# Reading a nanobody interface on a RelE/ParE family toxin

A phenylalanine in a loop, just past a helix of charged and oily side chains, is the only aromatic residue at this binding site. The target is a type II toxin-antitoxin system RelE/ParE family toxin from Bacteroidales, and the binder is a nanobody.

Target sequence: MINIVWTQSALQTLELVYLQTLRYTKNERIAANLHNKLIKEAEILSTFPNAGSILSTSDKVTLCYRALVVDANYKLIYYIDINEDVIIVAIWDVRQNPDKLIKTIE

Starting nanobody: DVQLVESGGGLVQAGGSLRLSCAASGFTFDDYIMYWGRQAPGKGREWVSGISWSGTIRAYASSVKGRFTISRDNAKNTLYLQMNNLKPEDTALYYCAKNKYPGKTKDIYWGQGTQVTVSS

Residues are numbered sequentially along each chain, without an antibody numbering scheme. All structures and binding outcomes here are calculated, and only experiments could confirm them.

## 1. I33F and T105V

Binder I33, in CDR1, rests against target E43 and I44, while T105, in CDR3, meets target M1 and S46. What do I33F and T105V do together?

Prediction: The calculation disfavors the pair. It finds no reliable binding arrangement, so there are no contacts to show which swap is responsible.

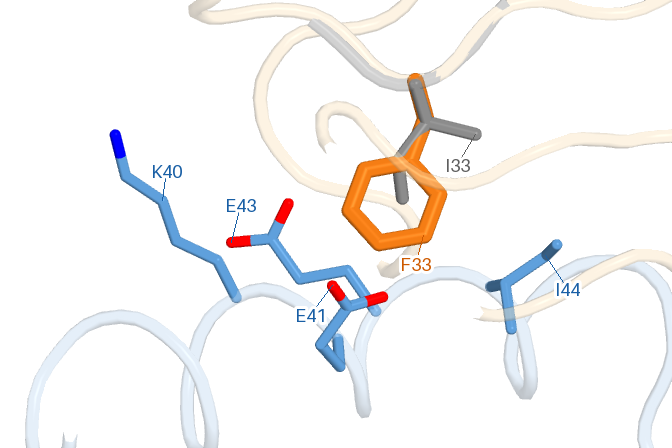
I33F laid onto the earlier design's pose near target K40, E43 and I44, with the old side chain gray, the new one orange and the target's residues blue. Only one of the repeated predictions is pictured each time, with dashes for its possible hydrogen bonds; the text follows the consensus of the predictions, so the two can differ.

## 2. I51M and T105N

Binder I51, in CDR2, only grazes target I44, and binder T105 contacts target M1 and S46. How does I51M with T105N fare?

Prediction: The mutant is about level with the start, which is kept. M51 remains marginal, and N105 hydrogen-bonds to target S46 and the I2 backbone. Lost contacts, including binder I57 with target V70, may offset those bonds.

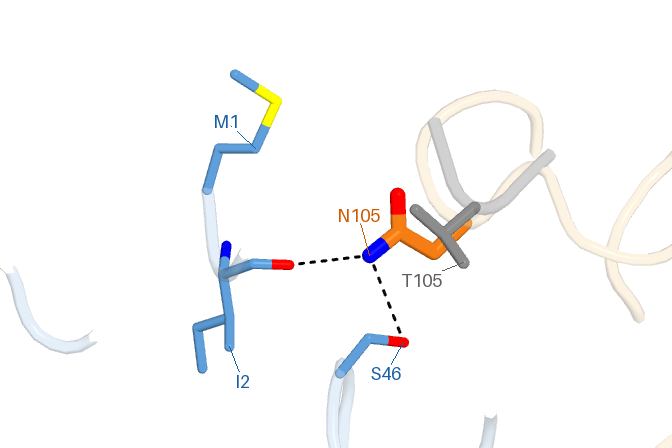
T105N beside target M1, I2 and S46.

## 3. T56I and G103Y

In CDR2, T56 leans on target V70, and in CDR3, G103 brushes target E43. What follows from T56I and G103Y?

Prediction: This mutant is disfavored and cannot be placed with confidence. Both swaps add bulk, and either could be the cause.

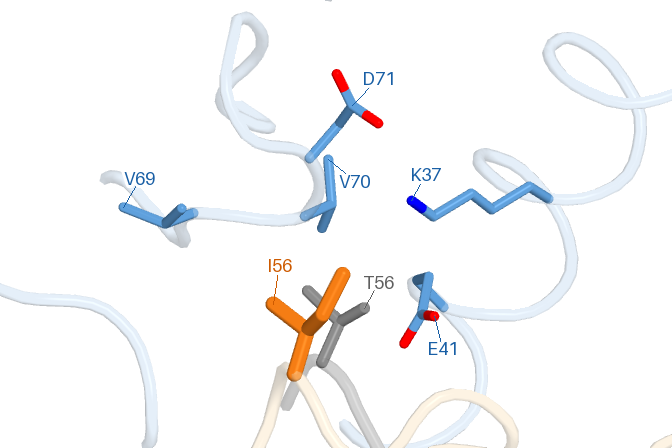
T56I near target E41, V69, V70 and D71.

## 4. I51V and I57L

Binder I51 skims target I44, whereas binder I57 nestles among target E41, I44, L68 and V70. How do I51V and I57L compare with the start?

Prediction: They are disfavored, and the modelled complex is uncertain. Leucine branches farther from the backbone than isoleucine and may fit position 57 less well, though I51V could also contribute.

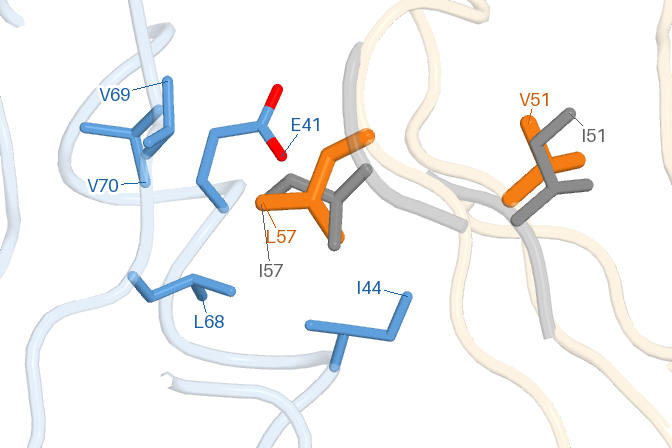
I57L and I51V with target E41, I44, L68 and V70.

## 5. D31E and I57Y

In CDR1, D31 forms a salt bridge with target K40, while binder I57 covers the patch around target L68. What happens with D31E and I57Y?

Prediction: The calculation disfavors them and settles on no dependable structure. Glutamate keeps the charge, so crowding by tyrosine is a plausible but unisolated cause.

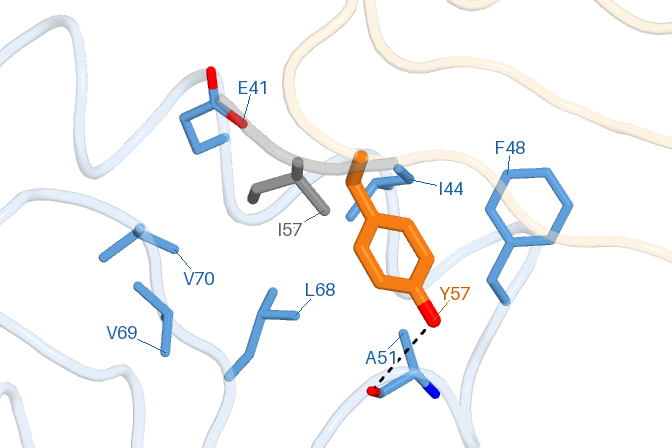
I57Y among target E41, I44, F48, L68 and V70.

## 6. A59I and G103H

A59, in CDR2, lies against target F48, and binder G103 hardly reaches target E43. What is the effect of A59I plus G103H?

Prediction: The pair is disfavored, leaving the start as the best design so far. No trustworthy pose emerges, perhaps because one or both positions lack room.

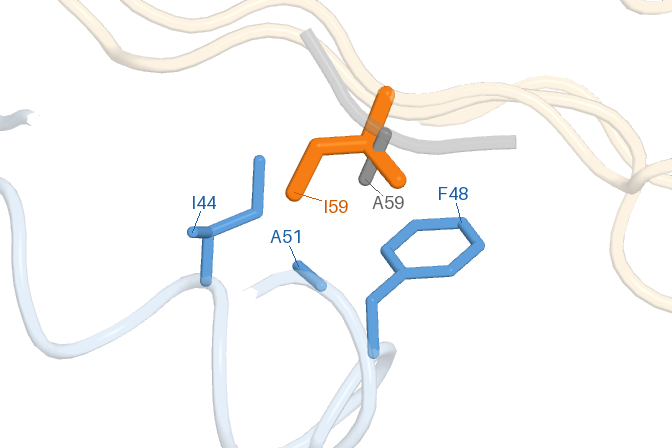
A59I near target I44, F48 and A51.

## 7. I33T and W53Y

Binder I33 touches target E43 and I44, and W53, in CDR2, lies along target K37 and K40. Where do I33T and W53Y lead?

Prediction: The calculation strongly favors this mutant, and both swaps are carried forward. T33 hydrogen-bonds to target E43 while still touching I44, and Y53 adds target E41 to the two lysines. Binder D31 gains a backbone hydrogen bond with target K40, though binder I57 loses target V70. Giving the E43 carboxylate a polar partner probably helps, but the swaps cannot be credited separately.

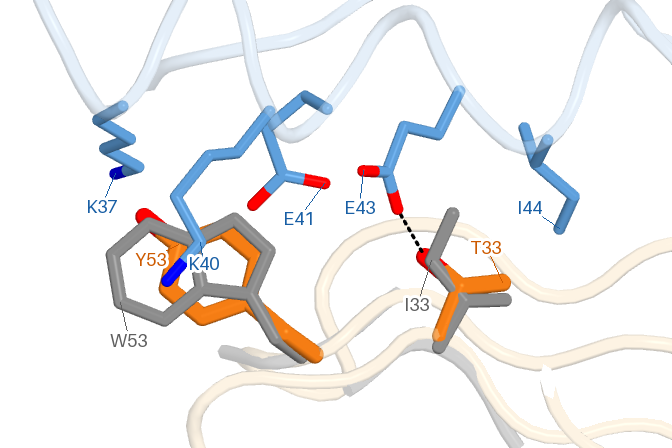
W53Y and I33T with target K37, K40, E41, E43 and I44.

## 8. I51L

Binder I51 makes only glancing contact with target I44. Does I51L alone matter?

Prediction: It is favored and joins the best design so far. L51 is just as peripheral, and binder D31 loses its salt bridge to target K40, so the contacts do not explain the gain.

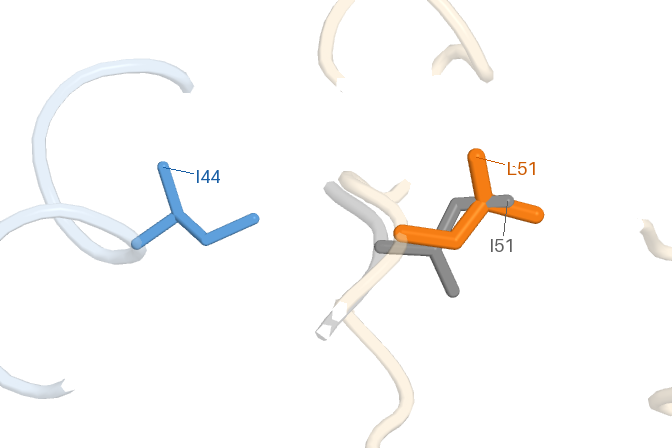
I51L near target I44.

## 9. L51I and G103Y

Binder L51 grazes target I44, and binder G103 now makes a backbone hydrogen bond with target E43. What comes of L51I and G103Y?

Prediction: The combination is disfavored by the calculation. Y103 meets target I39 and K40, and the D31 salt bridge returns. Binder N99 also bonds to target E43, and binder K106 reaches target M1. Undoing the favored leucine or losing the backbone bond at 103 may outweigh these additions.

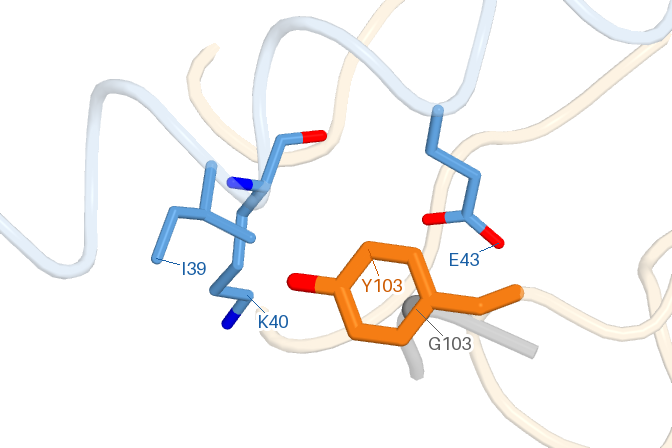
G103Y beside target I39, K40 and E43.

## 10. G50D and S52I

In CDR2, G50 sits just within reach of the target's oily patch near F48, and S52 hydrogen-bonds to target E41. How are G50D and S52I received?

Prediction: They are strongly disfavored, with no credible placement. Aspartate would bring charge and bulk to a nonpolar surface, and isoleucine lacks serine's bonding hydroxyl. Either might account for the drop.

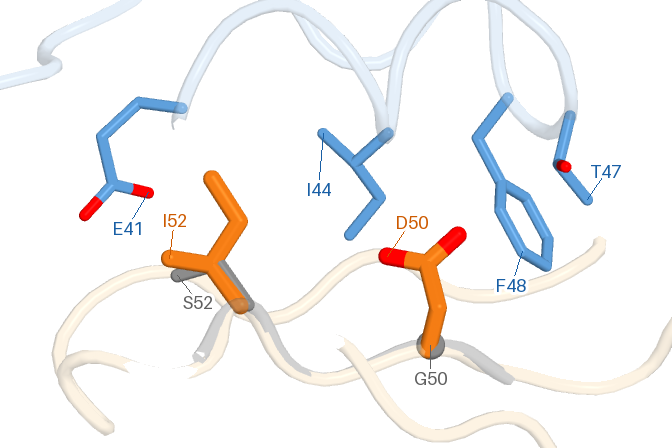
S52I and G50D laid onto the earlier design's pose, with target E41, I44, T47 and F48.

## 11. P102R

P102, in CDR3, lightly touches target K40 and E43. What does P102R change?

Prediction: The calculation disfavors it. R102 sits close to the likewise positive target K40, and binder G103 loses its backbone bond with target E43. Repulsion and a disturbed loop are likely reasons.

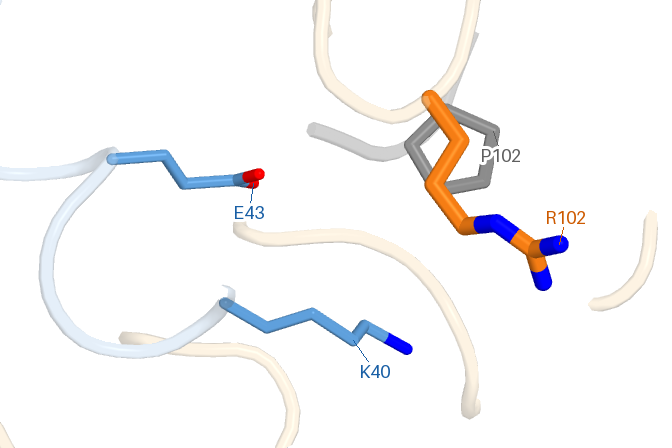
P102R near target K40 and E43.

## 12. Y53F

Binder Y53 presses against target K40 and E41. What happens when Y53F removes its hydroxyl?

Prediction: The result is essentially neutral, and tyrosine stays. F53 contacts target K37, K40 and E41, while binder I108 loses target M1. The ring appears to matter more than the hydroxyl.

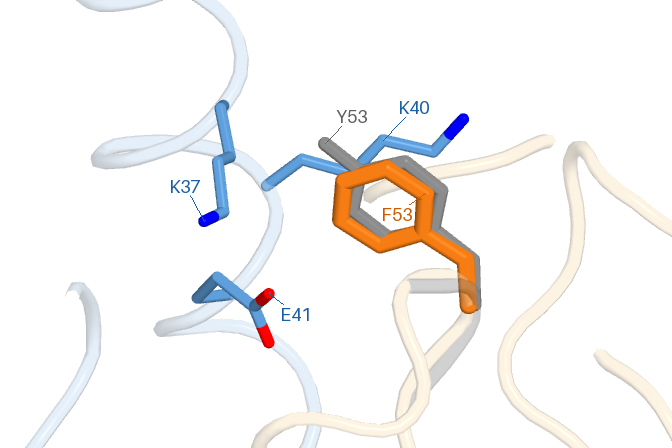
Y53F alongside target K37, K40 and E41.

## 13. T33H and I57V

Binder T33 bonds to target E43 and touches I44, while binder I57 contacts target E41, I44 and L68. How do T33H and I57V fare?

Prediction: The mutant is favored and becomes the best design so far. H33 hydrogen-bonds to both target E43 and the K40 backbone, resting against K40 and I44. V57 keeps isoleucine's partners and adds target V70, and binder Y35 gains target I44. Binder T56 and G103 lose their bonds to target E41 and E43, respectively. Histidine's wider polar reach, valine's compact fit, or both may explain the gain.

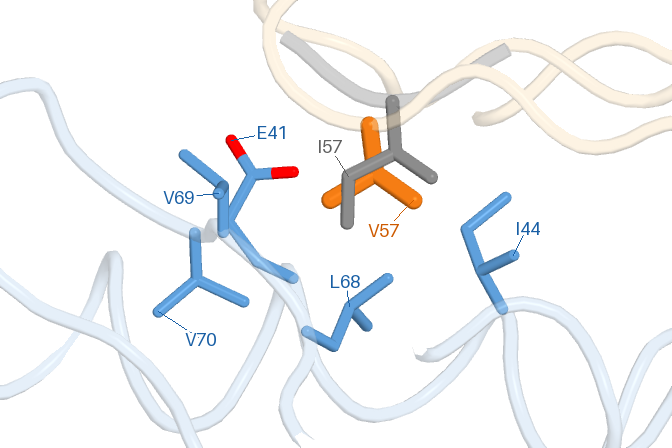
I57V among target E41, I44, L68 and V70.

## 14. G50Y

Binder G50 has only faint contact with target F48. What does G50Y do?

Prediction: This single swap is heavily disfavored, and no convincing complex results. Taken with the earlier aspartate mutant, it suggests little space for a side chain here.

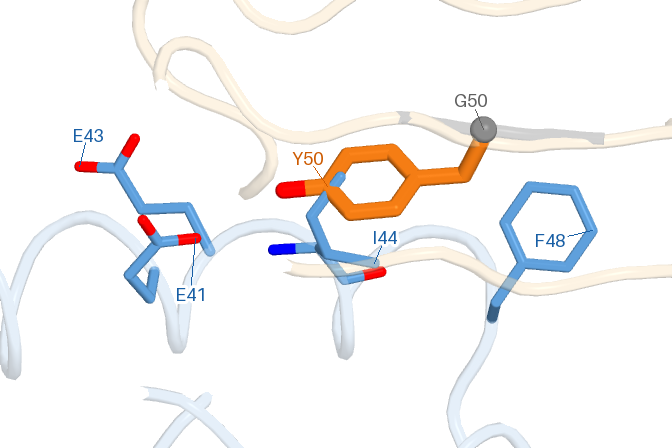
G50Y laid onto the earlier design's pose, near target I44 and F48.

## 15. H33F and G103Y

Binder H33 bonds to target E43 and the K40 backbone, and binder G103 just brushes E43. What results from H33F with G103Y?

Prediction: The calculation strongly disfavors the pair and leaves the pose unresolved. Phenylalanine cannot make histidine's hydrogen bonds, a likely cost, although every mutant with a ring at 103 is also disfavored.

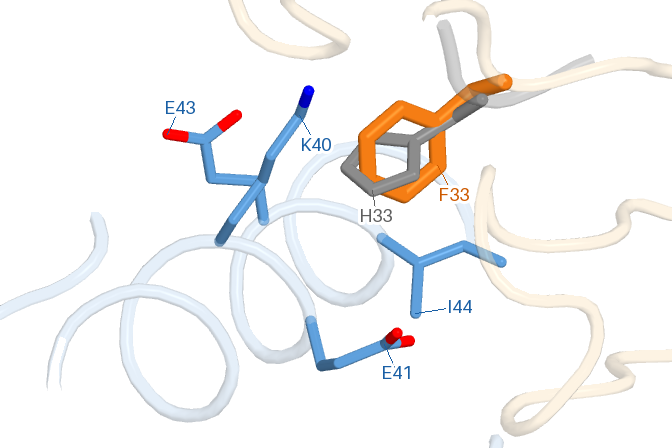
H33F with target K40, E41, E43 and I44.

## 16. D31Y

Binder D31 holds target K40 through a backbone hydrogen bond. How does D31Y compare?

Prediction: The two are roughly tied, so aspartate is retained. Y31 keeps the backbone bond, and binder T56 regains its bond to target E41. A contact made through the backbone probably depends little on the side chain.

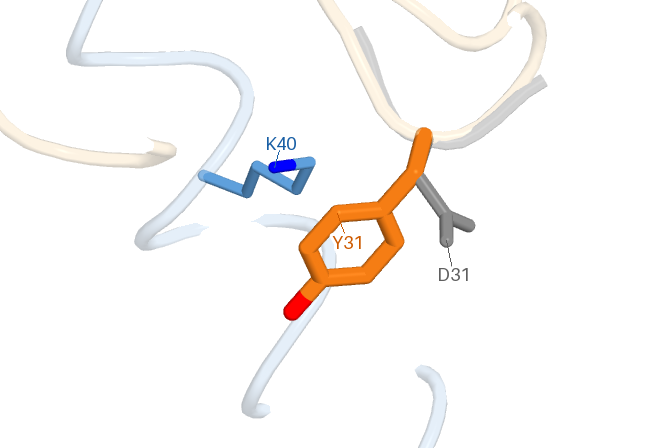
D31Y beside target K40.

## The best design and what this target wants

Mutant 13 is the best overall. It differs from the start by I33H, I51L, W53Y and I57V, and the calculation strongly favors it over the start, with a confidently predicted interface.

Final nanobody: DVQLVESGGGLVQAGGSLRLSCAASGFTFDDYHMYWGRQAPGKGREWVSGLSYSGTVRAYASSVKGRFTISRDNAKNTLYLQMNNLKPEDTALYYCAKNKYPGKTKDIYWGQGTQVTVSS

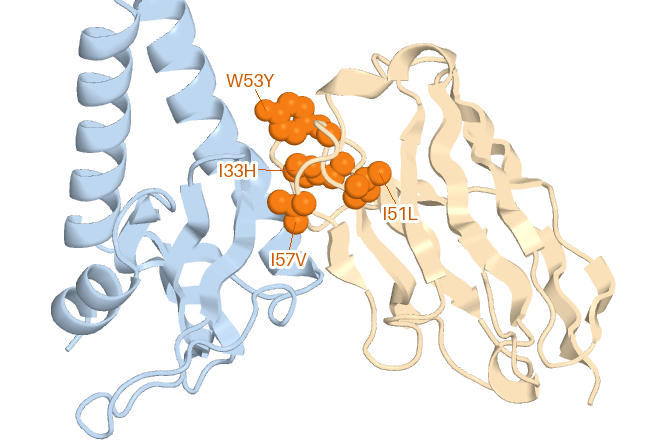
The whole final complex, with the target pale blue, the binder pale orange and side chains that differ from the start as orange spheres.

The predictions favor polar partners for the target helix's glutamates: binder H33 for E43, and binder S52 and S54 for E41. Tyrosine or phenylalanine at binder position 53 lies along target K40 and E41, while position 31 contributes a backbone bond and accepts aspartate or tyrosine.

On the oily surface, binder Y35 and framework W47 cover target T47 and F48, binder A59 meets F48, and binder T56 meets target V70. The favored designs have a beta-branched residue at 57, valine in the best, against target I44 and L68. Leucine is preferred at binder position 51, for reasons the contacts do not reveal.

The predictions argue against bulk at binder position 50 and arginine at 102, near target K40. Less certainly, because these swaps come only in pairs, they also disfavor phenylalanine at 33, isoleucine at 52, 56 or 59, leucine or tyrosine at 57, and rings at 103.